The target was ESX-1 secretion-associated protein from Segniliparus.

Target sequence: MQPAEVRRIGSELQGDGNQVGRIETDVITAGNLLVSALSGTPAASSAQGFATGTAQLGESMNKYHDYLVAFGQSLISAAASYEKIDEHHGRAFASVENKIDQADAPFRGFQG

Starting nanobody, numbered sequentially like the target: EVQLVESGGGLVQAGGSLRLSCVASGITISGRYLAWYRQPPGNERDWVATIGSHATAYADSVKGRFTVSRDNAKNTLYLQMNSLEPEDTATYYCWDQYDNIWGQGTLVTVSS

Predicted complex (target, then binder):
């Protein structure tokens, strides 16, 4: 198990999700600026259609953003849980080692 | 059927504050791209602000003075307008950008 690598991948996915959100904001902003710029012209309804399309795309991007962030968090949590279990095994092993040391133990040197 | 009803407009002195509401029916607003536009007298509609799931965006002319928000329990979009200027005088519309449906508008008049 490579908990540090799993945590790194989880953090990268959260960062990617946030970058998707930033791109989404830029596209939505551009669409609304276009609606303003073409208001009152023959192209006004086309500008609104474009902005509607960017909002519909943005809703799909929102779902993907949520998926990436949630999955990234699950990876971070899994890494943390593995490290906690590993620490528990280390404490349990140290406790057994202490008792074995009192009885001249053959397991000297096992440490996690 | 999607319906959007704006309210909260009125007469306000320069430097004052006002909160507009847009009550939605026929949709759940959570996560949906919704926008505020305004139409000054004798002019075309201008974009004011947009809210989505993870981000908000504002036109440069209102940044720092206006805040878009939503209350999912009341299915209502808000526009908090602070430090109002006479140039903010307009009919304010909410827009369901996803379905391309406009509200009827609420008039805001800012007197000097």
């Amino acid at each position: 198990m490579q908990p540090a690598e799993v945590r790194r991948i989880g953090s990268e996915l959260q960062g990617d999700g946030n970058q998707v959100g930033r791109i989404e904001t830029d596209v939505i902003t551009a669409g609304n600026l276009l609606v303003s710029a073409l208001s009152g012209t023959p192209a006004a309804s086309s500008a609104q259609g474009f902005a509607t399309g960017t909002a519909q795309l943005g809703e799909s991007m929102n779902k993907y953003h949520d998926y990436l962030v949630a999955f990234g968090q699950s990876l971070i949590s899994a890494a943390a849980s593995y490290e906690k279990i590993d620490e528990h095994h280390g404490r349990a092993f140290a406790s057994v080692e202490n008792k074995i040391d009192q009885a001249d133990a053959p397991f000297r040197g096992f440490q996690g | 059927e999607v319906q959007l009803v704006e309210s909260g407009g009125g007469l306000v002195q320069a430097g004052g504050s006002l909160r507009l509401s847009c009550v939605a029916s026929g949709i759940t607003i959570s996560g949906r791209y919704l926008a505020w536009y305004r139409q000054p007298p004798g002019n075309e509609r201008d974009w004011v602000a947009t809210i989505g799931s993870h981000a908000t965006a504002y036109a440069d002319s209102v940044k720092g003075r206006f805040t878009v928000s939503r209350d999912n329990a009341k299915n209502t979009l808000y526009l908090q307008m602070n430090s109002l200027e006479p140039e903010d005088t307009a009919t304010y519309y909410c827009w369901d950008q996803y379905d391309n449906i406009w509200g009827q508008g609420t008039l805001v008049t800012v007197s000097s």

All structures and binding changes described here were computational predictions, not measurements.

The first variant carried A55G in the binder's CDR2, where the alanine had packed against target T25. Predicted binding was essentially unchanged, and the starting design was kept. Glycine made no stable contact with the target, suggesting that the alanine methyl had contributed little.

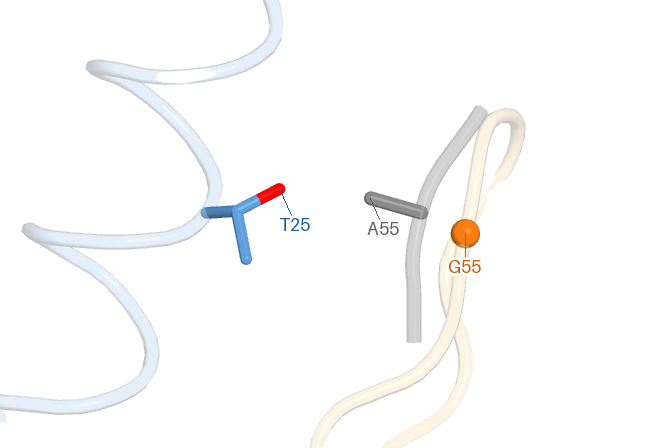
A55G beside target T25, with the old side chain in gray, the new one in orange and target residues in blue. These views use one predicted model apiece and draw its polar contacts as dashes; the text counts only contacts that most of the models share.

S53R replaced a CDR2 serine that lay against target N62. The change was predicted to be neutral and was not retained. Arginine kept that contact, formed a salt bridge with target D66 and hydrogen-bonded through its backbone to target E24. The cost of desolvating and ordering a long, charged side chain may have offset these gains.

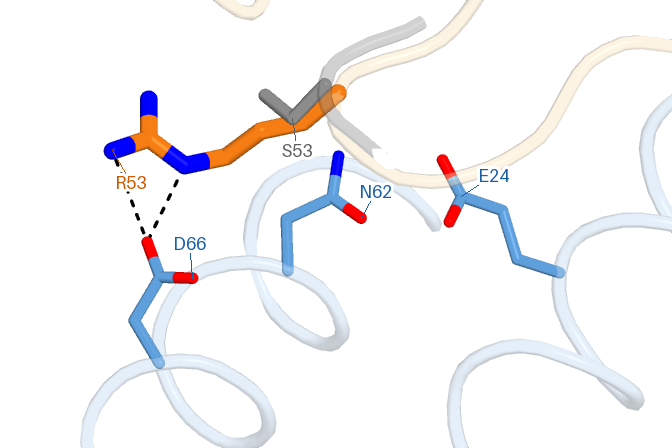
S53R with target E24, N62 and D66.

Y33G+S53N+Y98F altered all three CDRs. Binder Y33 had hydrogen-bonded to target E24 and packed against E24, I28, A55 and G58, while binder S53 touched target N62, and binder Y98 touched target Q56 and E59. The variant ranked lower than the starting design. N53 and F98 preserved their predecessors' contacts, but G33 made no lasting ones, and binder Q97 lost its packing on target A51 and A55. Removal of the Y33 ring was the likeliest cause, although the changes were not separated.

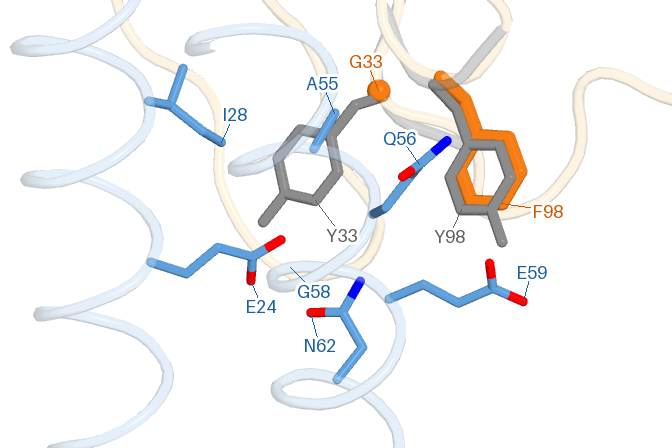
Y98F and Y33G with target E24, I28, A55, Q56, G58, E59 and N62.

Y33S changed only the CDR1 tyrosine that reached from target E24 and I28 to A55 and G58. Predicted affinity decreased. Serine only grazed target A55, and binder Q97 again lost packing on target A51 and A55. The tyrosine therefore appeared both to cover the helical surface and to support the neighboring CDR3 contacts.

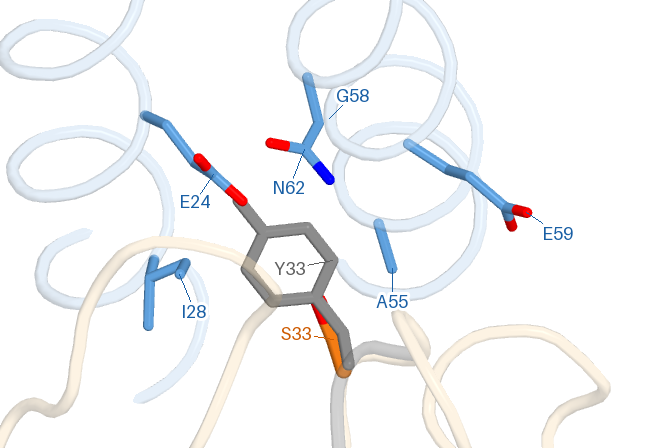
Y33S with target E24, I28, A55, G58, E59 and N62.

A57L enlarged a CDR2 alanine that had only brushed target T29. Predicted binding was stronger, and this variant became the best design so far. Leucine packed against target T25 and I28, probably burying nonpolar surface beyond the reach of alanine. This evidently outweighed the loss of packing by binder T50 on target I28 and by binder S53 on target N62.

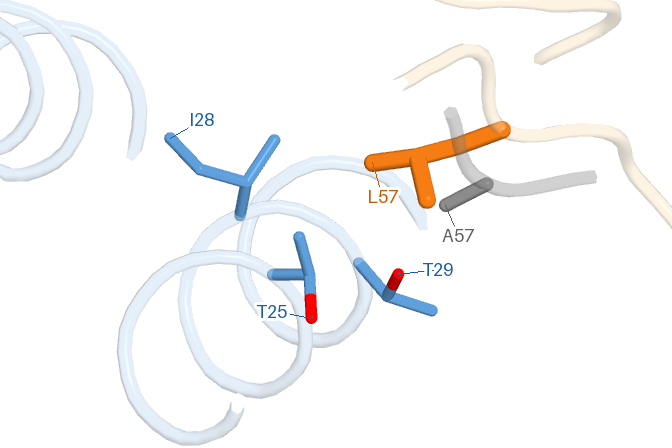
A57L with target T25, I28 and T29.

S53R+A55S+L57A was made on that design, in which binder S53 and A55 lightly touched target N62 and T25, respectively, and binder L57 packed on target T25 and I28. The combination was predicted to be deleterious and was dropped. R53 formed a salt bridge with target E59, but S55 and A57 made only marginal contact. Loss of the leucine packing plausibly explained the decline, given the earlier result for A57L alone.

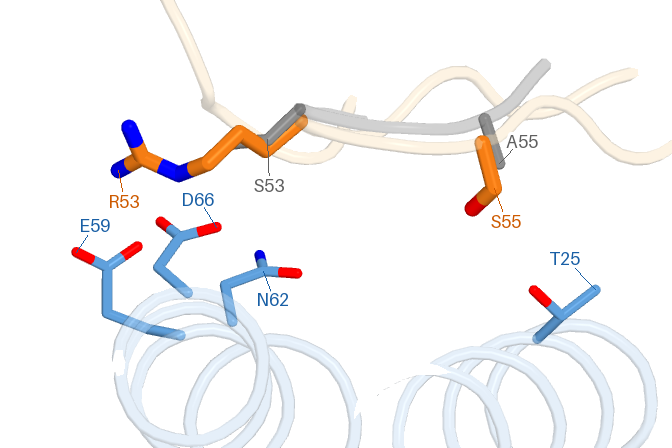
S53R and A55S with target T25, E59, N62 and D66.

A55F+L57E+Y98L replaced the alanine near target T25, the leucine on target T25 and I28, and the CDR3 tyrosine that packed on target Q56 and E59 and made a backbone hydrogen bond to Q56. Predicted affinity increased, and all three changes were carried forward in the new best design so far. F55 took over the T25 and I28 patch, E57 stayed against T25, and L98 packed on target A55, Q56 and E59. Binder Y33 gained hydrogen bonds to the backbone of target G58 and E59, and binder Q97 gained one to target T54. A closer overall fit seemed likely, but no single change could be credited.

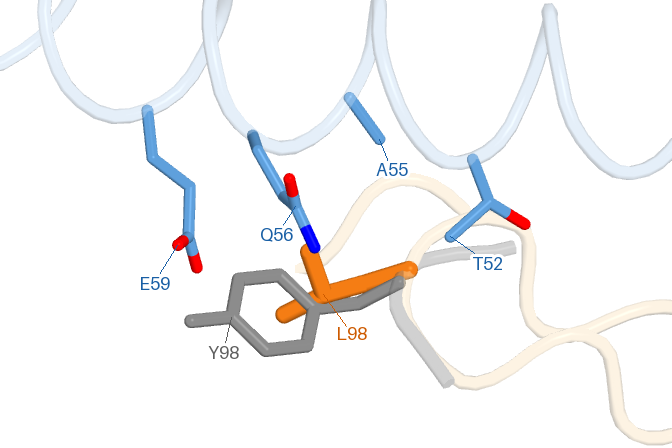
Y98L with target T52, A55, Q56 and E59.

Y33F+S53L+F55S changed the tyrosine bonded to target E24, G58 and E59, the serine near target N62, and the phenylalanine on target T25 and I28. The variant ranked far below the best design so far. F33 retained most of the ring packing but lacked the hydroxyl for hydrogen bonding, L53 packed on N62, and S55 scarcely reached T25. The losses at positions 33 and 55 could both have contributed.

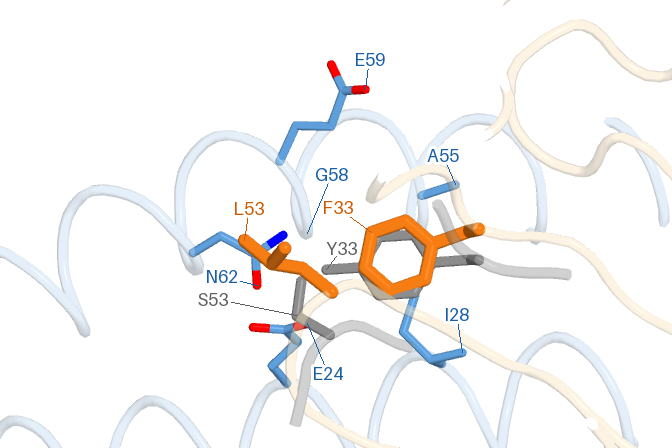
Y33F and S53L with target E24, I28, A55, G58, E59 and N62.

L98D replaced the CDR3 leucine lying across target A55, Q56 and E59. Predicted binding was much weaker. Aspartate made a backbone hydrogen bond to Q56, but it lost the contact with target A55 and placed its negative charge close to E59. Repulsion and reduced nonpolar packing were the probable causes.

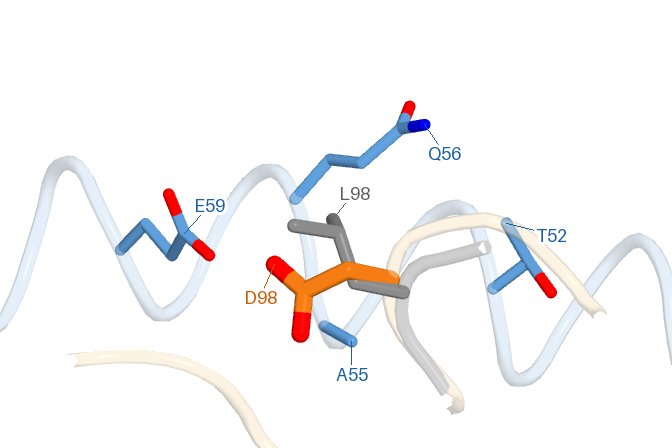
L98D with target T52, A55, Q56 and E59.

Y33D substituted the tyrosine whose ring and hydroxyl engaged target E24, I28, A55, G58 and E59. Predicted affinity fell sharply. Aspartate packed only on I28 and sat near the like-charged E24, while binder Q97 lost its contacts with target A51 and T54. The change apparently added repulsion to the penalty for removing the ring.

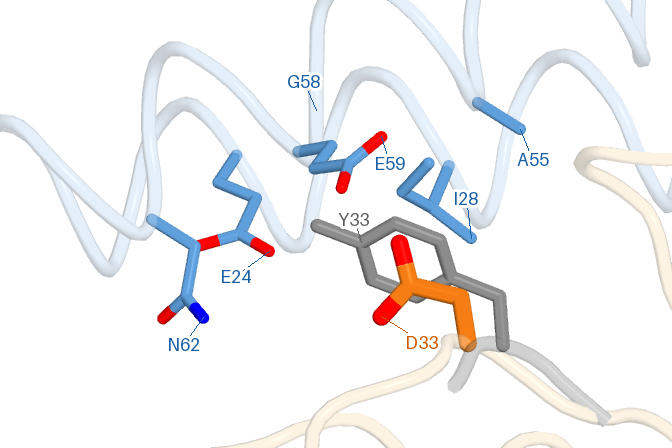
Y33D with target E24, I28, A55, G58, E59 and N62.

T50L changed a CDR2 threonine that hydrogen-bonded to target N32. The variant ranked about level with the best design so far and was not adopted. Leucine gave up that bond and packed on target I28 and T29 instead, in what appeared to be an even exchange of polar for nonpolar contact.

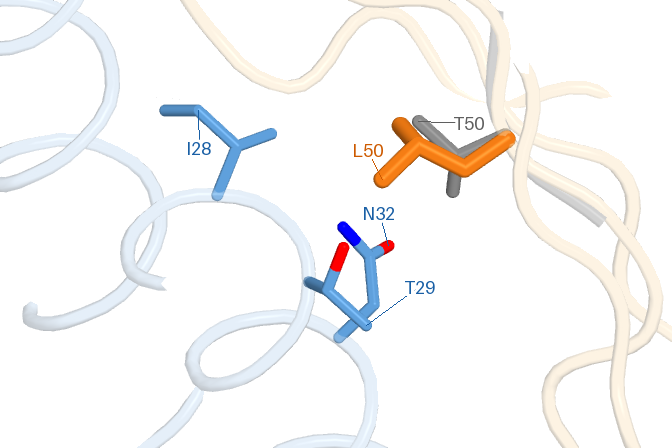
T50L with target I28, T29 and N32.

T50P replaced the same threonine, the hydrogen-bond partner of target N32. This change was predicted to be strongly deleterious. Proline held no consistent target contact, and the binder shifted, separating its R45 from target S39 and its W95 and W102 from target Q48. Proline lacks a backbone NH and restricts backbone geometry, so it may have distorted the strand leading into CDR2.

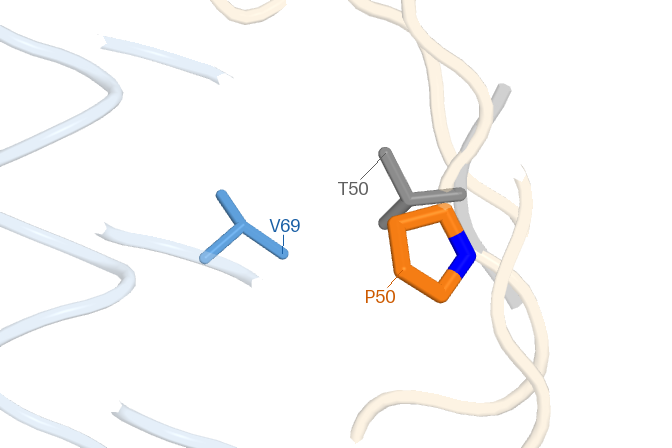
T50P with target V69, shown with the old binder superimposed on the new pose.

Q97W replaced a CDR3 glutamine that hydrogen-bonded to target N32, T54 and the A51 backbone, and packed on target A51 and A55. The variant ranked much lower. Tryptophan packed against target I28, N32, A51 and A55 and kept a backbone hydrogen bond to target T52, but the side-chain hydrogen bonds were gone. The site seemed to need a slender polar group more than added bulk.

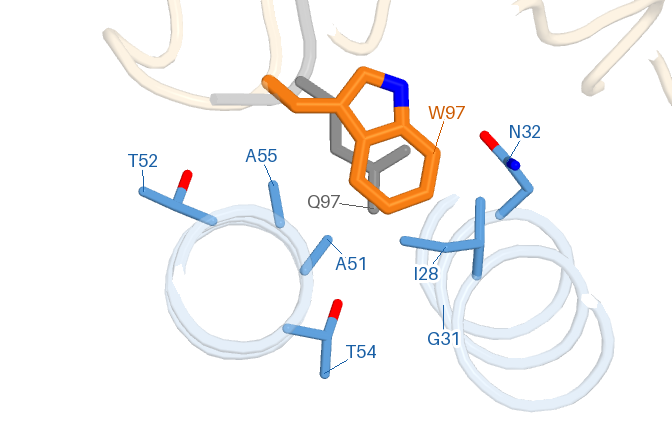
Q97W with target I28, G31, N32, A51, T52, T54 and A55.

S53G removed a side chain that made only glancing contact with target N62. Predicted binding was far weaker. Glycine lightly touched target E24 and N62, and the hydrogen bonds from binder Y33 to target E59 and from binder Q97 to target T54 disappeared. The local contacts did not explain so large an effect, though greater CDR2 flexibility was a possibility.

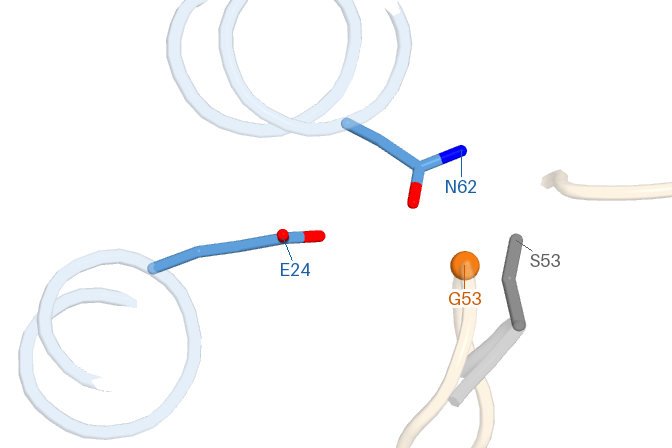
S53G with target E24 and N62.

F55I exchanged the ring resting on target T25 and I28 for a branched aliphatic side chain. Predicted affinity decreased. Isoleucine touched the same residues, but binder Y33 and Q97 lost their respective hydrogen bonds to target E59 and T54. The broader ring may have seated the binder more favorably.

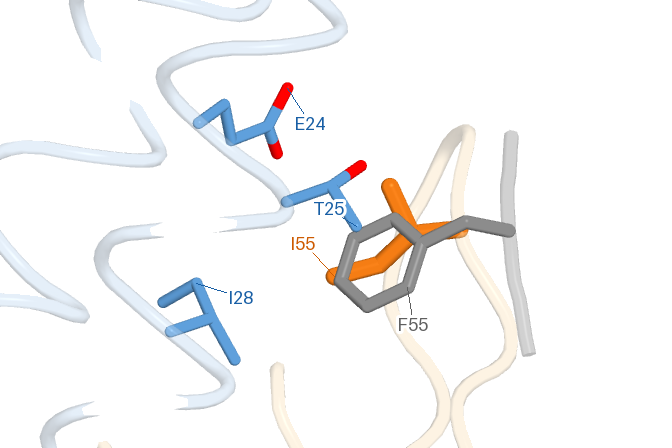
F55I with target E24, T25 and I28.

F55D placed a carboxylate at the same position, where phenylalanine had covered target T25 and I28. The variant ranked far lower than the best design so far. Aspartate hydrogen-bonded to T25 but no longer packed on I28. A charged group was probably a poor match for this partly nonpolar patch, particularly with target E24 nearby.

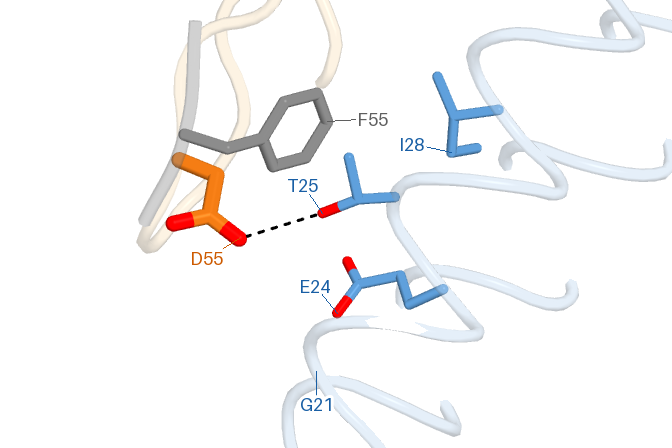
F55D with target G21, E24, T25 and I28.

L98I moved the branch point of the side chain that packed on target A55, Q56 and E59. Predicted binding was weaker. Isoleucine kept those contacts and added a backbone hydrogen bond to Q56, but binder Y33 lost its bonds to the backbone of target G58 and E59, and binder Q97 its bond to that of target A51. Branching closer to the backbone may have displaced these neighbors.

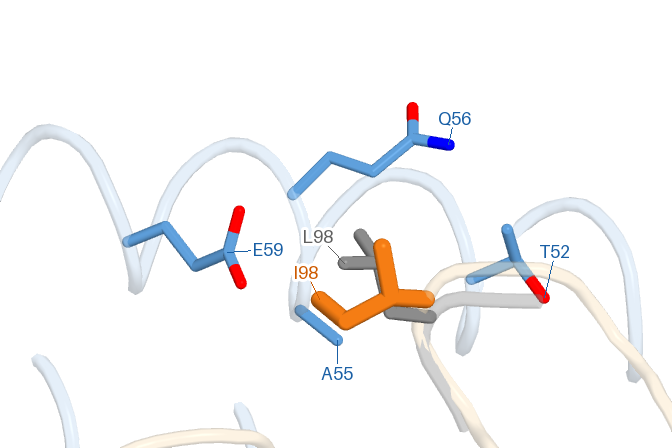
L98I with target T52, A55, Q56 and E59.

F55L put leucine in place of the phenylalanine on target T25 and I28. The change was predicted to be deleterious. Leucine packed on target E24, T25 and I28, yet the same Y33 and Q97 hydrogen bonds were lost as with F55I. Hydrophobicity alone thus seemed insufficient to match the aromatic ring.

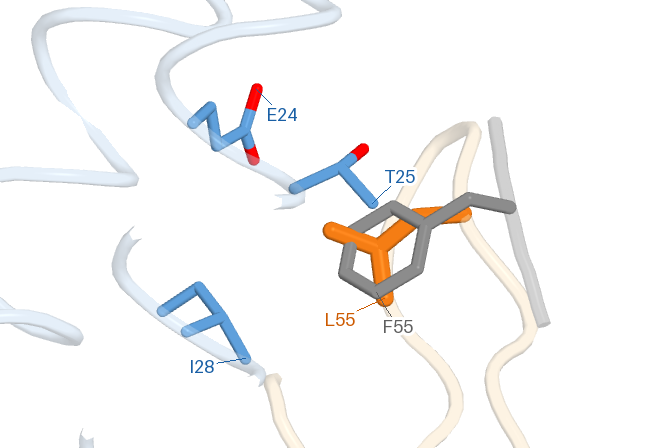
F55L with target E24, T25 and I28.

Y33W+T50L+Q97M replaced the tyrosine bonded to target E24, G58 and E59, the threonine bonded to target N32, and the glutamine bonded to target N32, A51 and T54. Predicted affinity decreased greatly. W33 kept a hydrogen bond to E24 but lost G58 and E59, while L50 and M97 offered packing in place of side-chain hydrogen bonds. Binder F55 also lost contact with target I28. Because T50L alone had been neutral, the changes at 33 and 97 were the likelier causes, although their shares were unresolved.

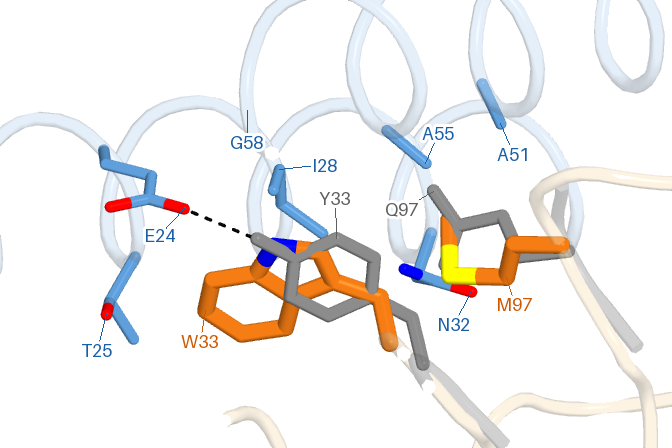
Y33W and Q97M with target E24, T25, I28, N32, A51, A55 and G58.

The best design overall was the A55F+L57E+Y98L variant, which differed from the start by A55F+A57E+Y98L. It ranked far higher than the starting nanobody, and its interface was predicted with confidence.

Final sequence: EVQLVESGGGLVQAGGSLRLSCVASGITISGRYLAWYRQPPGNERDWVATIGSHFTEYADSVKGRFTVSRDNAKNTLYLQMNSLEPEDTATYYCWDQLDNIWGQGTLVTVSS

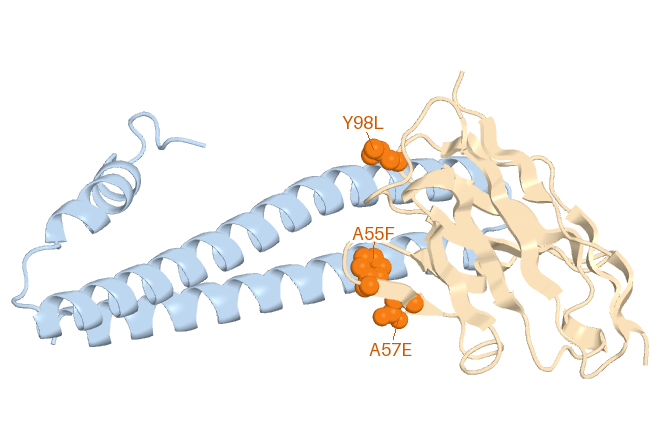
The final complex, with the target in pale blue, the binder in pale orange and side chains that differ from the start as orange spheres.

Overall, the predictions favored shape-matched packing on the target's helices around a preserved set of hydrogen bonds. They favored tyrosine at binder position 33, spanning target E24 to the G58 and E59 backbone, and glutamine at 97, bonding to target N32, A51 and T54. Target T25 and I28 were best covered by a large nonpolar side chain, with phenylalanine preferred at binder position 55, while leucine at 98 suited target A55, Q56 and E59. Leucine at 57 helped when 55 was small, but the effect of E57 was never isolated. Position 50 accepted threonine or leucine. Binder Y37, E44, R45, W47, H54, W95 and W102 completed the modelled interface but were not varied. The predictions disfavored aspartate at 33, 55 or 98 near the target's acidic E24 and E59, small residues at 33, tryptophan at 97, proline at 50 and glycine at 53.